# Mutating a minibinder against a cupin barrel protein

The target is the Cupin 2 conserved barrel domain-containing protein from Leucobacter sp. 7(1).

Target sequence: MGAAPPRVIGATPVAPPAGHTGKPDQISPTKGTMTLISLPTLHEELRAEAEAAGTPLARRHITAGARLQQLAIWLPAGGVLPEHGNPGEARLHILSGQVRFIEIGAERTHTLVAGDLFAVPDALHRVEADTESLLLLSFVPGAELHTPA

Starting binder: SRAEREAQRRFFEDFLDFLDAASAVLWRYRKAGKKDKKAKREIERELKSSPEFKRFRRSVEGSPDLLARFLEALDRSVRRVVLQ

Backbone model:
């Protein structure tokens, strides 16, 4: 199976780090739950989150549909999304910056810049950011979570 | 089914948490510039002791082939950082 299981965070609240409350909290989108997301504002929020945490990336699940999932990913210059598989039928939109999408088996590199929309191949890959970048991954999960037969 | 989709979501969340933890460790070693087998062992030790790895390992315990493939991908990522 070439697709990774989907990510779902928007409809399933994430508990705050300050102890176990027994009730999950939902991380709200920048401009509301179901209608409008300001991507420039989200960029600023994710950068601030990463800088405050001292981490080389920040992510936010911004769509909680039953099928379609959308994940925003912020990377600093030199940041790397380590090697992983395709999560399903997926499109990667570069909202800001420049990255290299590197297919492992084919040894192919795609340089993607702001404004590009890329159909994610069904292959193991990693992403290396040449500059500070904001990515939007949109995908429909292809594989069900269960033991691959 | 709803139960299968929820299980997929939990698995995906565990996977992404592990990927984040791995990215953070690899970032530190990449910036430090260490390029040897000692660094490789240090990264592996740090990741395998992390709560993110332990949760991910539990979420794939029924899928040993999947775990093996992820560990192979991680090994390649680590080698890229510490070997060039």
């Amino acid at each position: 199976m070439g697709a990774a299981p989907p990510r779902v965070i928007g409809a399933t609240p994430v508990a705050p780090p300050a102890g176990h409350t027994g009730k999950p909290d939902q991380i709200s989108p920048t401009k509301g739950t179901m209608t409008l997301i300001s991507l420039p504002t989200l960029h600023e929020e994710l950068r601030a989150e990463a800088e405050a945490a001292g981490t080389p990336l920040a992510r936010r699940h911004i769509t909680a549909g039953a099928r379609l999932q959308q994940l925003a990913i912020w990377l600093p210059a030199g940041g790397v999304l380590p090697e992983h598989g395709n999560p399903g039928e997926a499109r990667l939109h570069i909202l800001s910056g420049q990255v290299r999408f590197i297919e492992i088996g084919a040894e192919r590199t795609h340089t993607l810049v702001a404004g590009d929309l890329f159909a994610v191949p069904d292959a193991l890959h990693r992403v290396e950011a040449d500059t500070e970048s904001l990515l939007l991954l949109s995908f429909v999960p292809g594989a069900e979570l269960h033991t691959p037969a | 089914s709803r139960a299968e989709r929820e299980a997929q979501r939990r698995f995906f969340e565990d996977f992404l948490d592990f990927l984040d933890a791995a990215s953070a460790v690899l970032w530190r070693y990449r910036k430090a510039g260490k390029k040897d087998k000692k660094a490789k062992r240090e990264i592996e030790r740090e990741l395998k002791s992390s709560p993110e790895f332990k949760r991910f390992r539990r979420s794939v315990e029924g899928s040993p082939d999947l775990l093996a493939r992820f560990l192979e991908a991680l090994d390649r990522s680590v080698r890229r950082v510490v070997l060039q």

All structures and binding changes described here are computed predictions, not experimental observations.

## S23I/A24F

In binder helix 1, Ser23 hydrogen-bonds to the target's Val80 backbone and rests against Pro82, while Ala24 grazes target Pro56. What does S23I/A24F do?

Result: A large predicted loss, with no reliable binding pose. Losing the hydroxyl or crowding a close approach could be responsible.

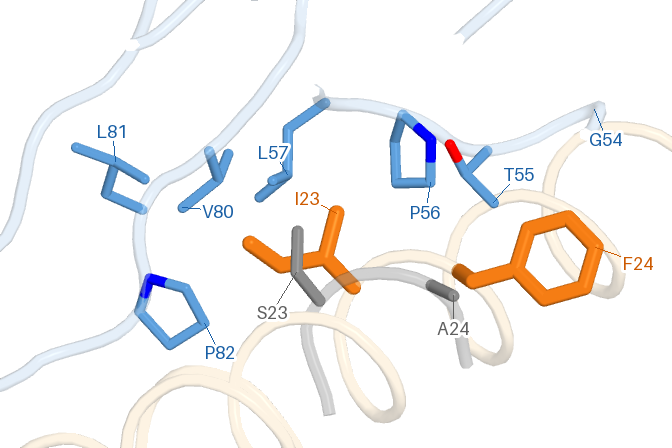
S23I/A24F near target Pro56, Val80 and Pro82, with old side chains gray, new ones orange and target residues blue. In every panel, a dashed line is a polar contact in that particular model; the text counts only contacts that most of the models share.

## S77E

Ser77, in binder helix 4, only brushes target Pro82 and Glu83. How does S77E fare?

Result: A predicted gain, making this the best design so far. In a shifted pose, Glu77 lies against both residues, hydrogen-bonds to the Glu83 backbone and forms a salt bridge with target Arg126. These bonds probably outweigh repulsion from Glu83's nearby negative charge.

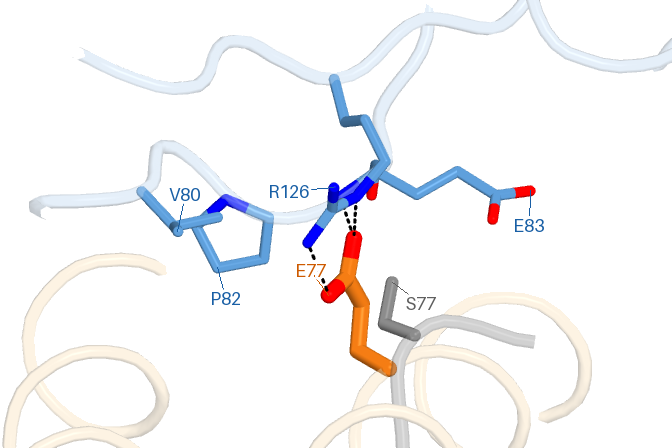
S77E beside target Pro82, Glu83 and Arg126.

## A21T/W27L

In binder helix 1, Ala21 has no steady target contact, while Trp27 covers target Pro56, Pro76, Gly78 and Gly79. What happens when A21T/W27L joins S77E?

Result: The calculation strongly disfavors the mutant and cannot place it confidently. Leucine may be too small to replace the broad ring, though its effect is not isolated.

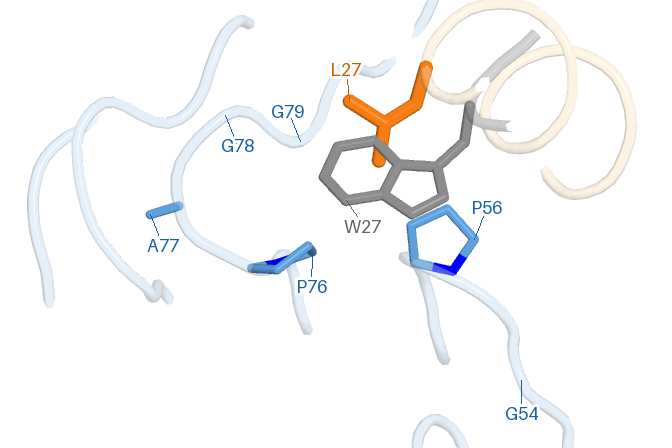
W27L near target Pro56, Pro76, Gly78 and Gly79.

## F15L/L16K

Along binder helix 1, Phe15 contacts target His84 and Leu145, while Leu16 meets target Leu71 and Arg59, its backbone hydrogen-bonding to the latter. What follows from F15L/L16K?

Result: The predicted loss is large. The binder shifts, Leu15 has no steady partner, and Lys16 keeps only its packing against Arg59. Binder Phe11 and Phe12 also lose contacts. A positive charge beside arginine may contribute.

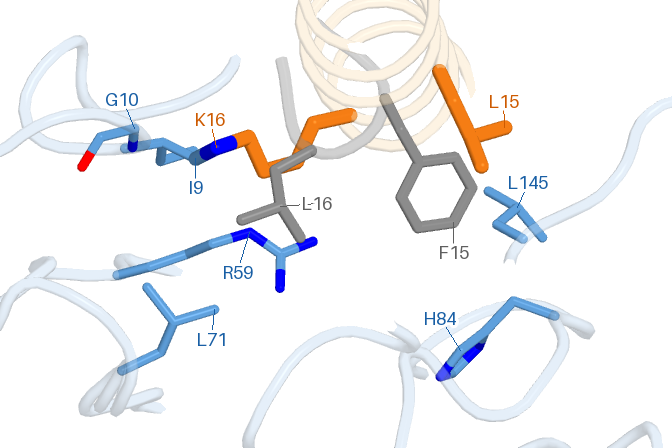
F15L/L16K with target Arg59, Leu71, His84 and Leu145.

## F12Y/E77D

Phe12, in binder helix 1, sits against target Leu71, Pro87 and Phe139, and Glu77 bonds to target Glu83 and Arg126. How is F12Y/E77D judged?

Result: It is strongly disfavored by the calculation, and no dependable pose emerges. A hydroxyl may not suit the nonpolar patch, or aspartate may fall short of glutamate's partners.

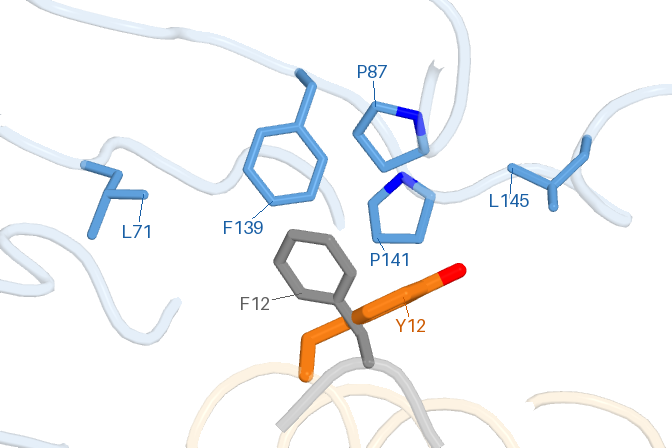
F12Y among target Leu71, Pro87 and Phe139.

## L19R/E77M

Leu19, in binder helix 1, leans on target Pro82, as does Glu77 alongside its polar bonds. What comes of L19R/E77M?

Result: A predicted loss. Arg19 reaches target Pro82 and His84 in a shifted pose, but Met77 retains only Pro82. Giving up the salt bridge and backbone hydrogen bond is a likely cost.

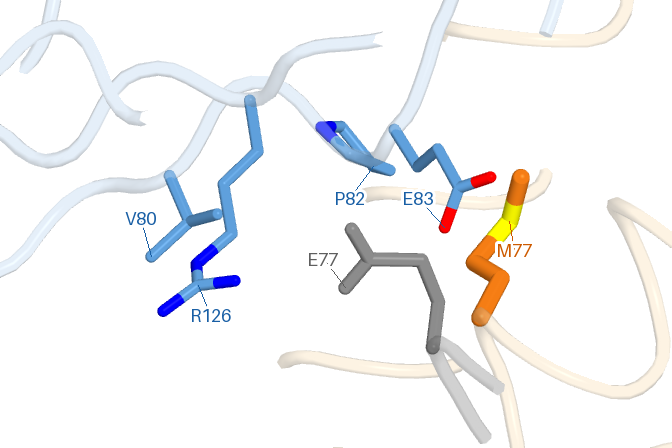
E77M near target Pro82, Glu83 and Arg126.

## R30H/L66S

Binder Arg30 (helix 1) hydrogen-bonds to the target's Gly78 backbone, and Leu66 (helix 4) skims target Glu144, Leu145 and Thr147. What does R30H/L66S change?

Result: The mutant shows a large predicted loss and an uncertain pose. Histidine may not reach Gly78, and serine could weaken the binder's own helix.

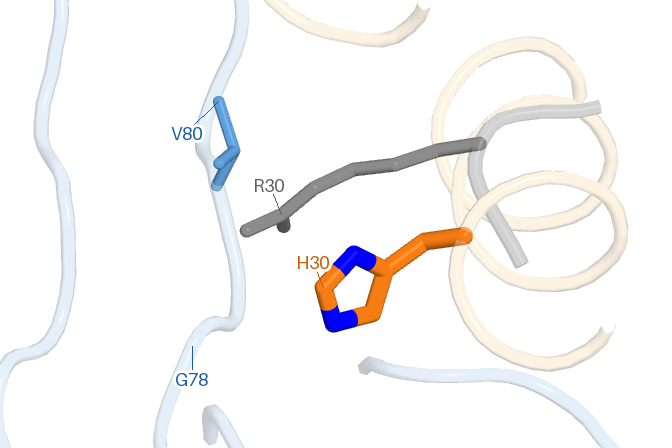
R30H beside target Gly78 and Val80.

## L19F/A73P

Binder Leu19 touches target Pro82, and Ala73, in helix 4, touches target Glu83. Where does L19F/A73P lead?

Result: To a large predicted loss, without a trustworthy pose. Proline tends to break helices, making it a suspect, though the bulkier phenylalanine could also interfere.

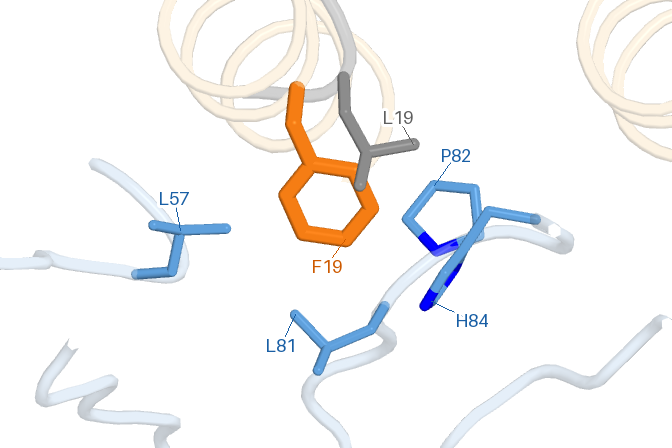
L19F near target Leu81, Pro82 and His84.

## R9F/A21E

In binder helix 1, Arg9 grazes target Gly65, Ala66 and Gln69, while Ala21 lacks a steady partner. Does R9F/A21E matter?

Result: Predicted binding is about the same, and neither mutation is kept. Phe9 settles against target His61 and Gln69, while Glu21 stays unengaged. Contacts lost at binder Phe11 and Leu16 may offset the new packing.

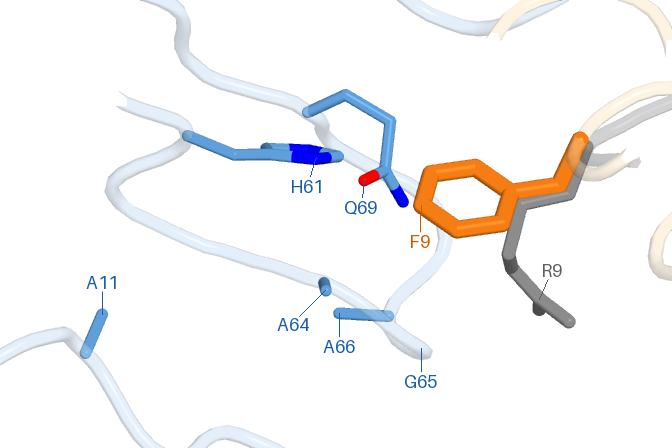
R9F with target His61, Ala66 and Gln69.

## W27R

Binder Trp27 spans the target's Pro56, Pro76, Gly78 and Gly79. What does W27R do alone?

Result: The calculation strongly disfavors it and finds no convincing pose. This single mutation suggests that the proline and glycine surface prefers a broad ring to a flexible, charged chain.

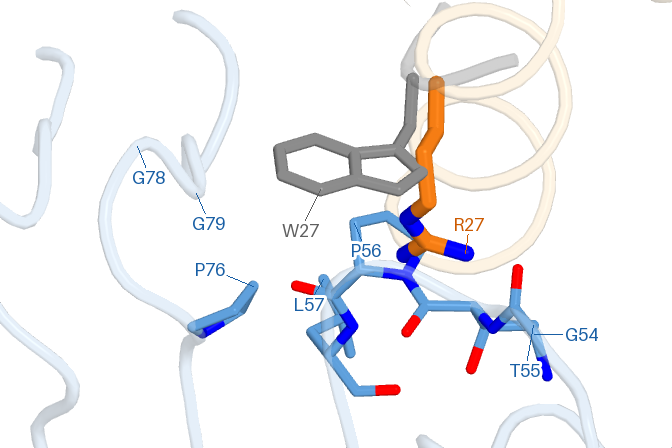
W27R near target Pro56, Pro76, Gly78 and Gly79.

## R9N

Binder Arg9 makes only glancing contact with target Gly65, Ala66 and Gln69. How does R9N compare?

Result: The calculation sees essentially no change, so Arg9 stays. Asn9 just brushes target Gln69 and Pro141, consistent with a tolerant position.

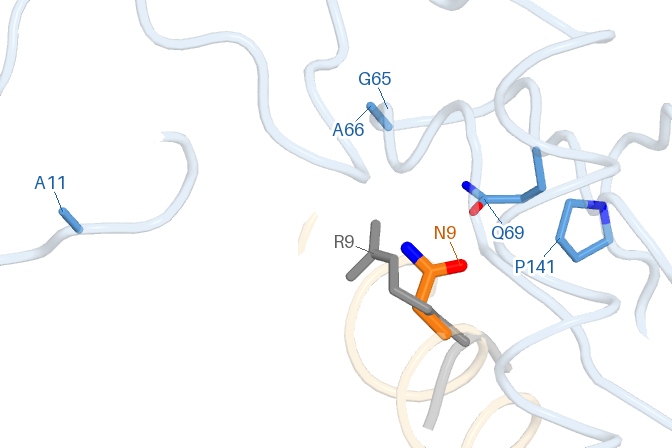
R9N near target Ala66, Gln69 and Pro141.

## E13F/E77D

Glu13, in binder helix 1, lightly touches target Arg59, while Glu77 links target Glu83 and Arg126. What is the effect of E13F/E77D?

Result: A large predicted loss, leaving the pose unresolved. Both mutants carrying E77D fare poorly, suggesting that length matters there, but each includes another mutation.

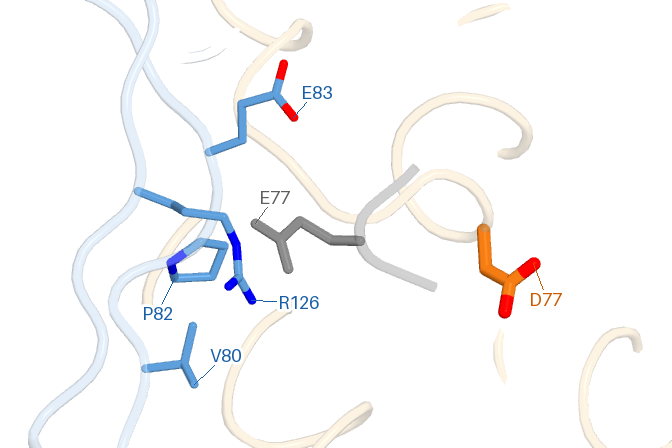
E77D beside target Pro82, Glu83 and Arg126.

## F70Y/R80W

In binder helix 4, Phe70 grazes target Leu145, and Arg80 forms a salt bridge with target Glu83 while lying against the like-charged Arg126. How does F70Y/R80W fare?

Result: It is heavily disfavored by the calculation, with no reliable placement. The lost salt bridge may matter, or the added hydroxyl may disturb the binder's fold.

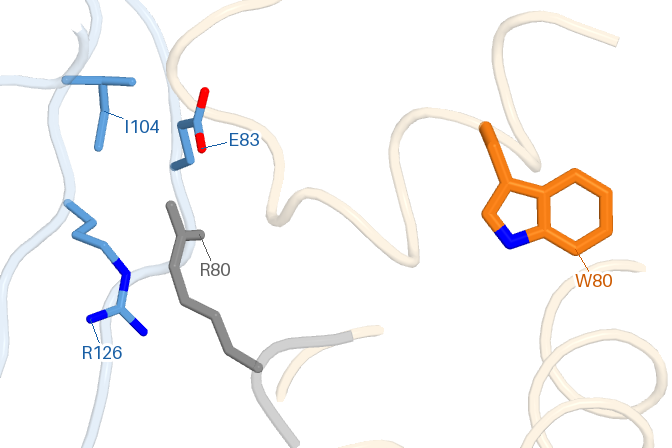
R80W with target Glu83, Ile104 and Arg126.

## A24N/E52Y

Binder Ala24 skims target Thr55 and Pro56, while Glu52, in binder helix 3, has no lasting target contact. What does A24N/E52Y bring?

Result: A predicted loss. Asn24 presses more closely on both residues, Tyr52 stays unengaged, and binder Phe12 leaves target Leu71. Extra bulk at position 24 may displace the helix.

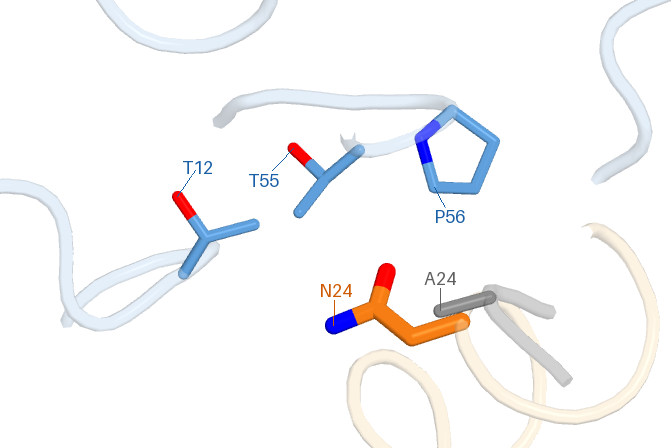
A24N beside target Thr55 and Pro56.

## L16K/R30L

Binder Leu16 contacts target Arg59 and Leu71, and Arg30 bonds to the target's Gly78 backbone. What happens with L16K/R30L?

Result: The predicted loss is large, and the pose is uncertain. Lysine may repel Arg59, and leucine's side chain cannot supply the hydrogen bond.

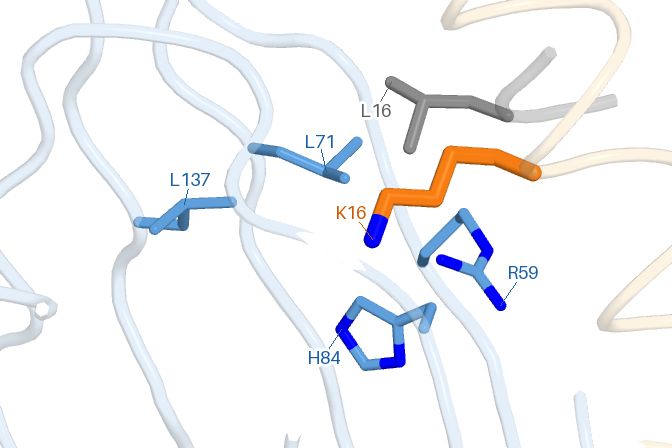
L16K near target Arg59, Leu71 and Leu137.

## Q8R/E77L

Gln8, in binder helix 1, brushes the target from Pro141 to Glu144, while Glu77 holds target Glu83 and Arg126. How is Q8R/E77L judged?

Result: The calculation strongly disfavors it, yielding no dependable pose. Leucine's inability to make glutamate's polar bonds is a plausible cause, though Arg8 may contribute.

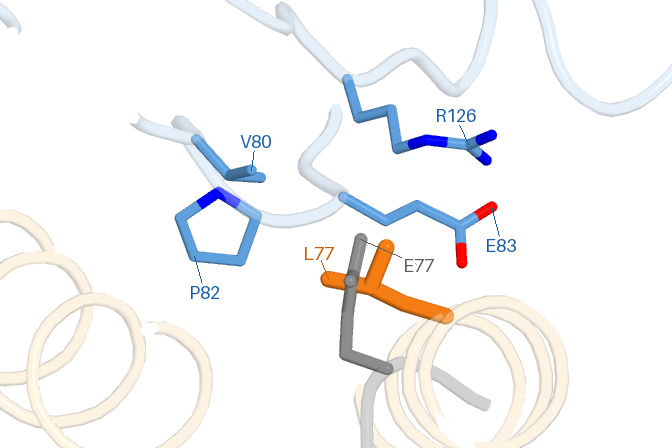
E77L near target Pro82, Glu83 and Arg126.

## F15Q/R69Y

Binder Phe15 rests on target His84 and Leu145, and Arg69, in helix 4, on target Thr147. What comes of F15Q/R69Y?

Result: A predicted gain, so both mutations join S77E in the best design so far. The pose shifts, with Tyr69 against target Pro5 and Leu124 and Gln15 lightly touching target His84 and Gly85. The ring's nonpolar packing may help, but neither mutation is tested alone.

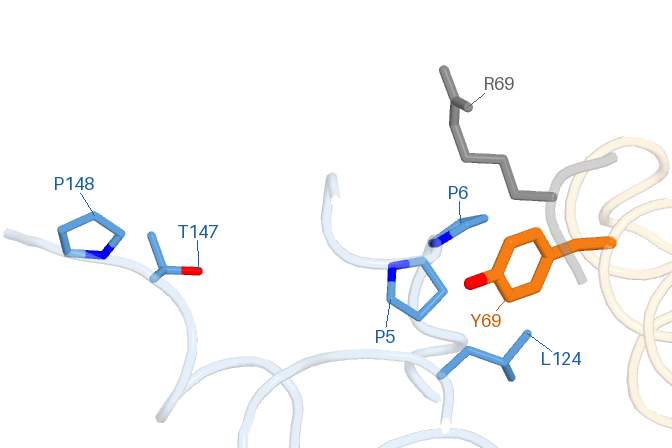
R69Y with target Pro5, Leu124 and Thr147.

## L16Y/F18Y

In binder helix 1, Leu16 now lies against only target Arg59, and Phe18 has no steady target contact. What does L16Y/F18Y do?

Result: The pair is favored by the calculation and kept. Tyr16 reaches target Arg59, Leu71 and Leu137, while Tyr18 remains unengaged. As the pose shifts, binder Gln8 and Phe12 meet target Pro141, and binder Leu19 meets target Leu81. Tyr16 probably fills the space over these strands better, although Tyr18 may contribute indirectly.

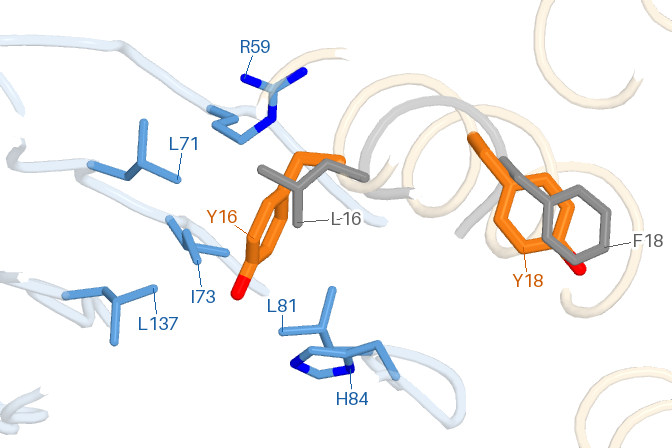
L16Y/F18Y with target Arg59, Leu71, Leu81 and Leu137.

## F15Q/L16Y/F18Y/R69Y/S77E

The best design overall combines these mutations, with a large predicted gain over the start and a confidently modelled interface.

Final binder: SRAEREAQRRFFEDQYDYLDAASAVLWRYRKAGKKDKKAKREIERELKSSPEFKRFRRSVEGSPDLLAYFLEALDREVRRVVLQ

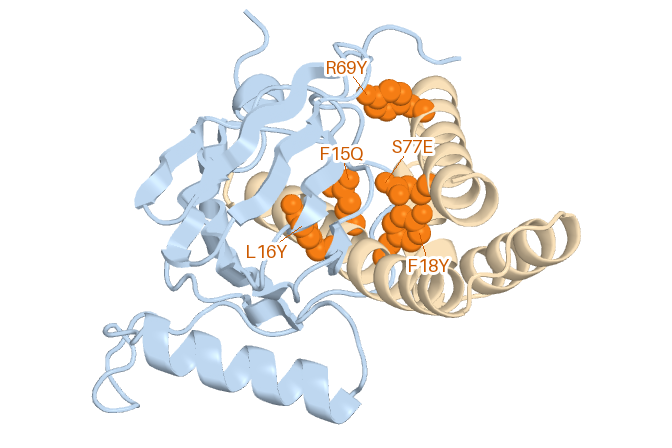
The whole final complex, with the target pale blue, the binder pale orange and the mutated side chains as orange spheres.

What does this target want from a binder? Along helix 1, the predictions favor aromatic and nonpolar side chains: Phe12 on target Pro87, Phe139 and Pro141, Tyr16 on target Arg59, Leu71 and Leu137, Leu19 on target Leu81 and Pro82, and Trp27 on target Pro56. Around them, binder Asp17 and Asp20 pair with target Arg59, while binder Gln15 and Arg30 hydrogen-bond to the target backbone at Gly85 and Gly78, respectively.

On helix 4, they favor glutamate at 77, the only gain traced to a single mutation, reaching the target's Glu83 backbone and Arg126. Binder Arg76 and Arg80 complement Glu83's charge, and Tyr69 covers target Pro5 and Leu124.

Binder position 9 appears tolerant, whereas replacing Trp27 is disfavored. Paired mutations also argue, less directly, against lysine at 16, extra bulk at 23 and 24, proline at 73, replacing Arg30 or Arg80, and a shorter or nonpolar side chain at 77.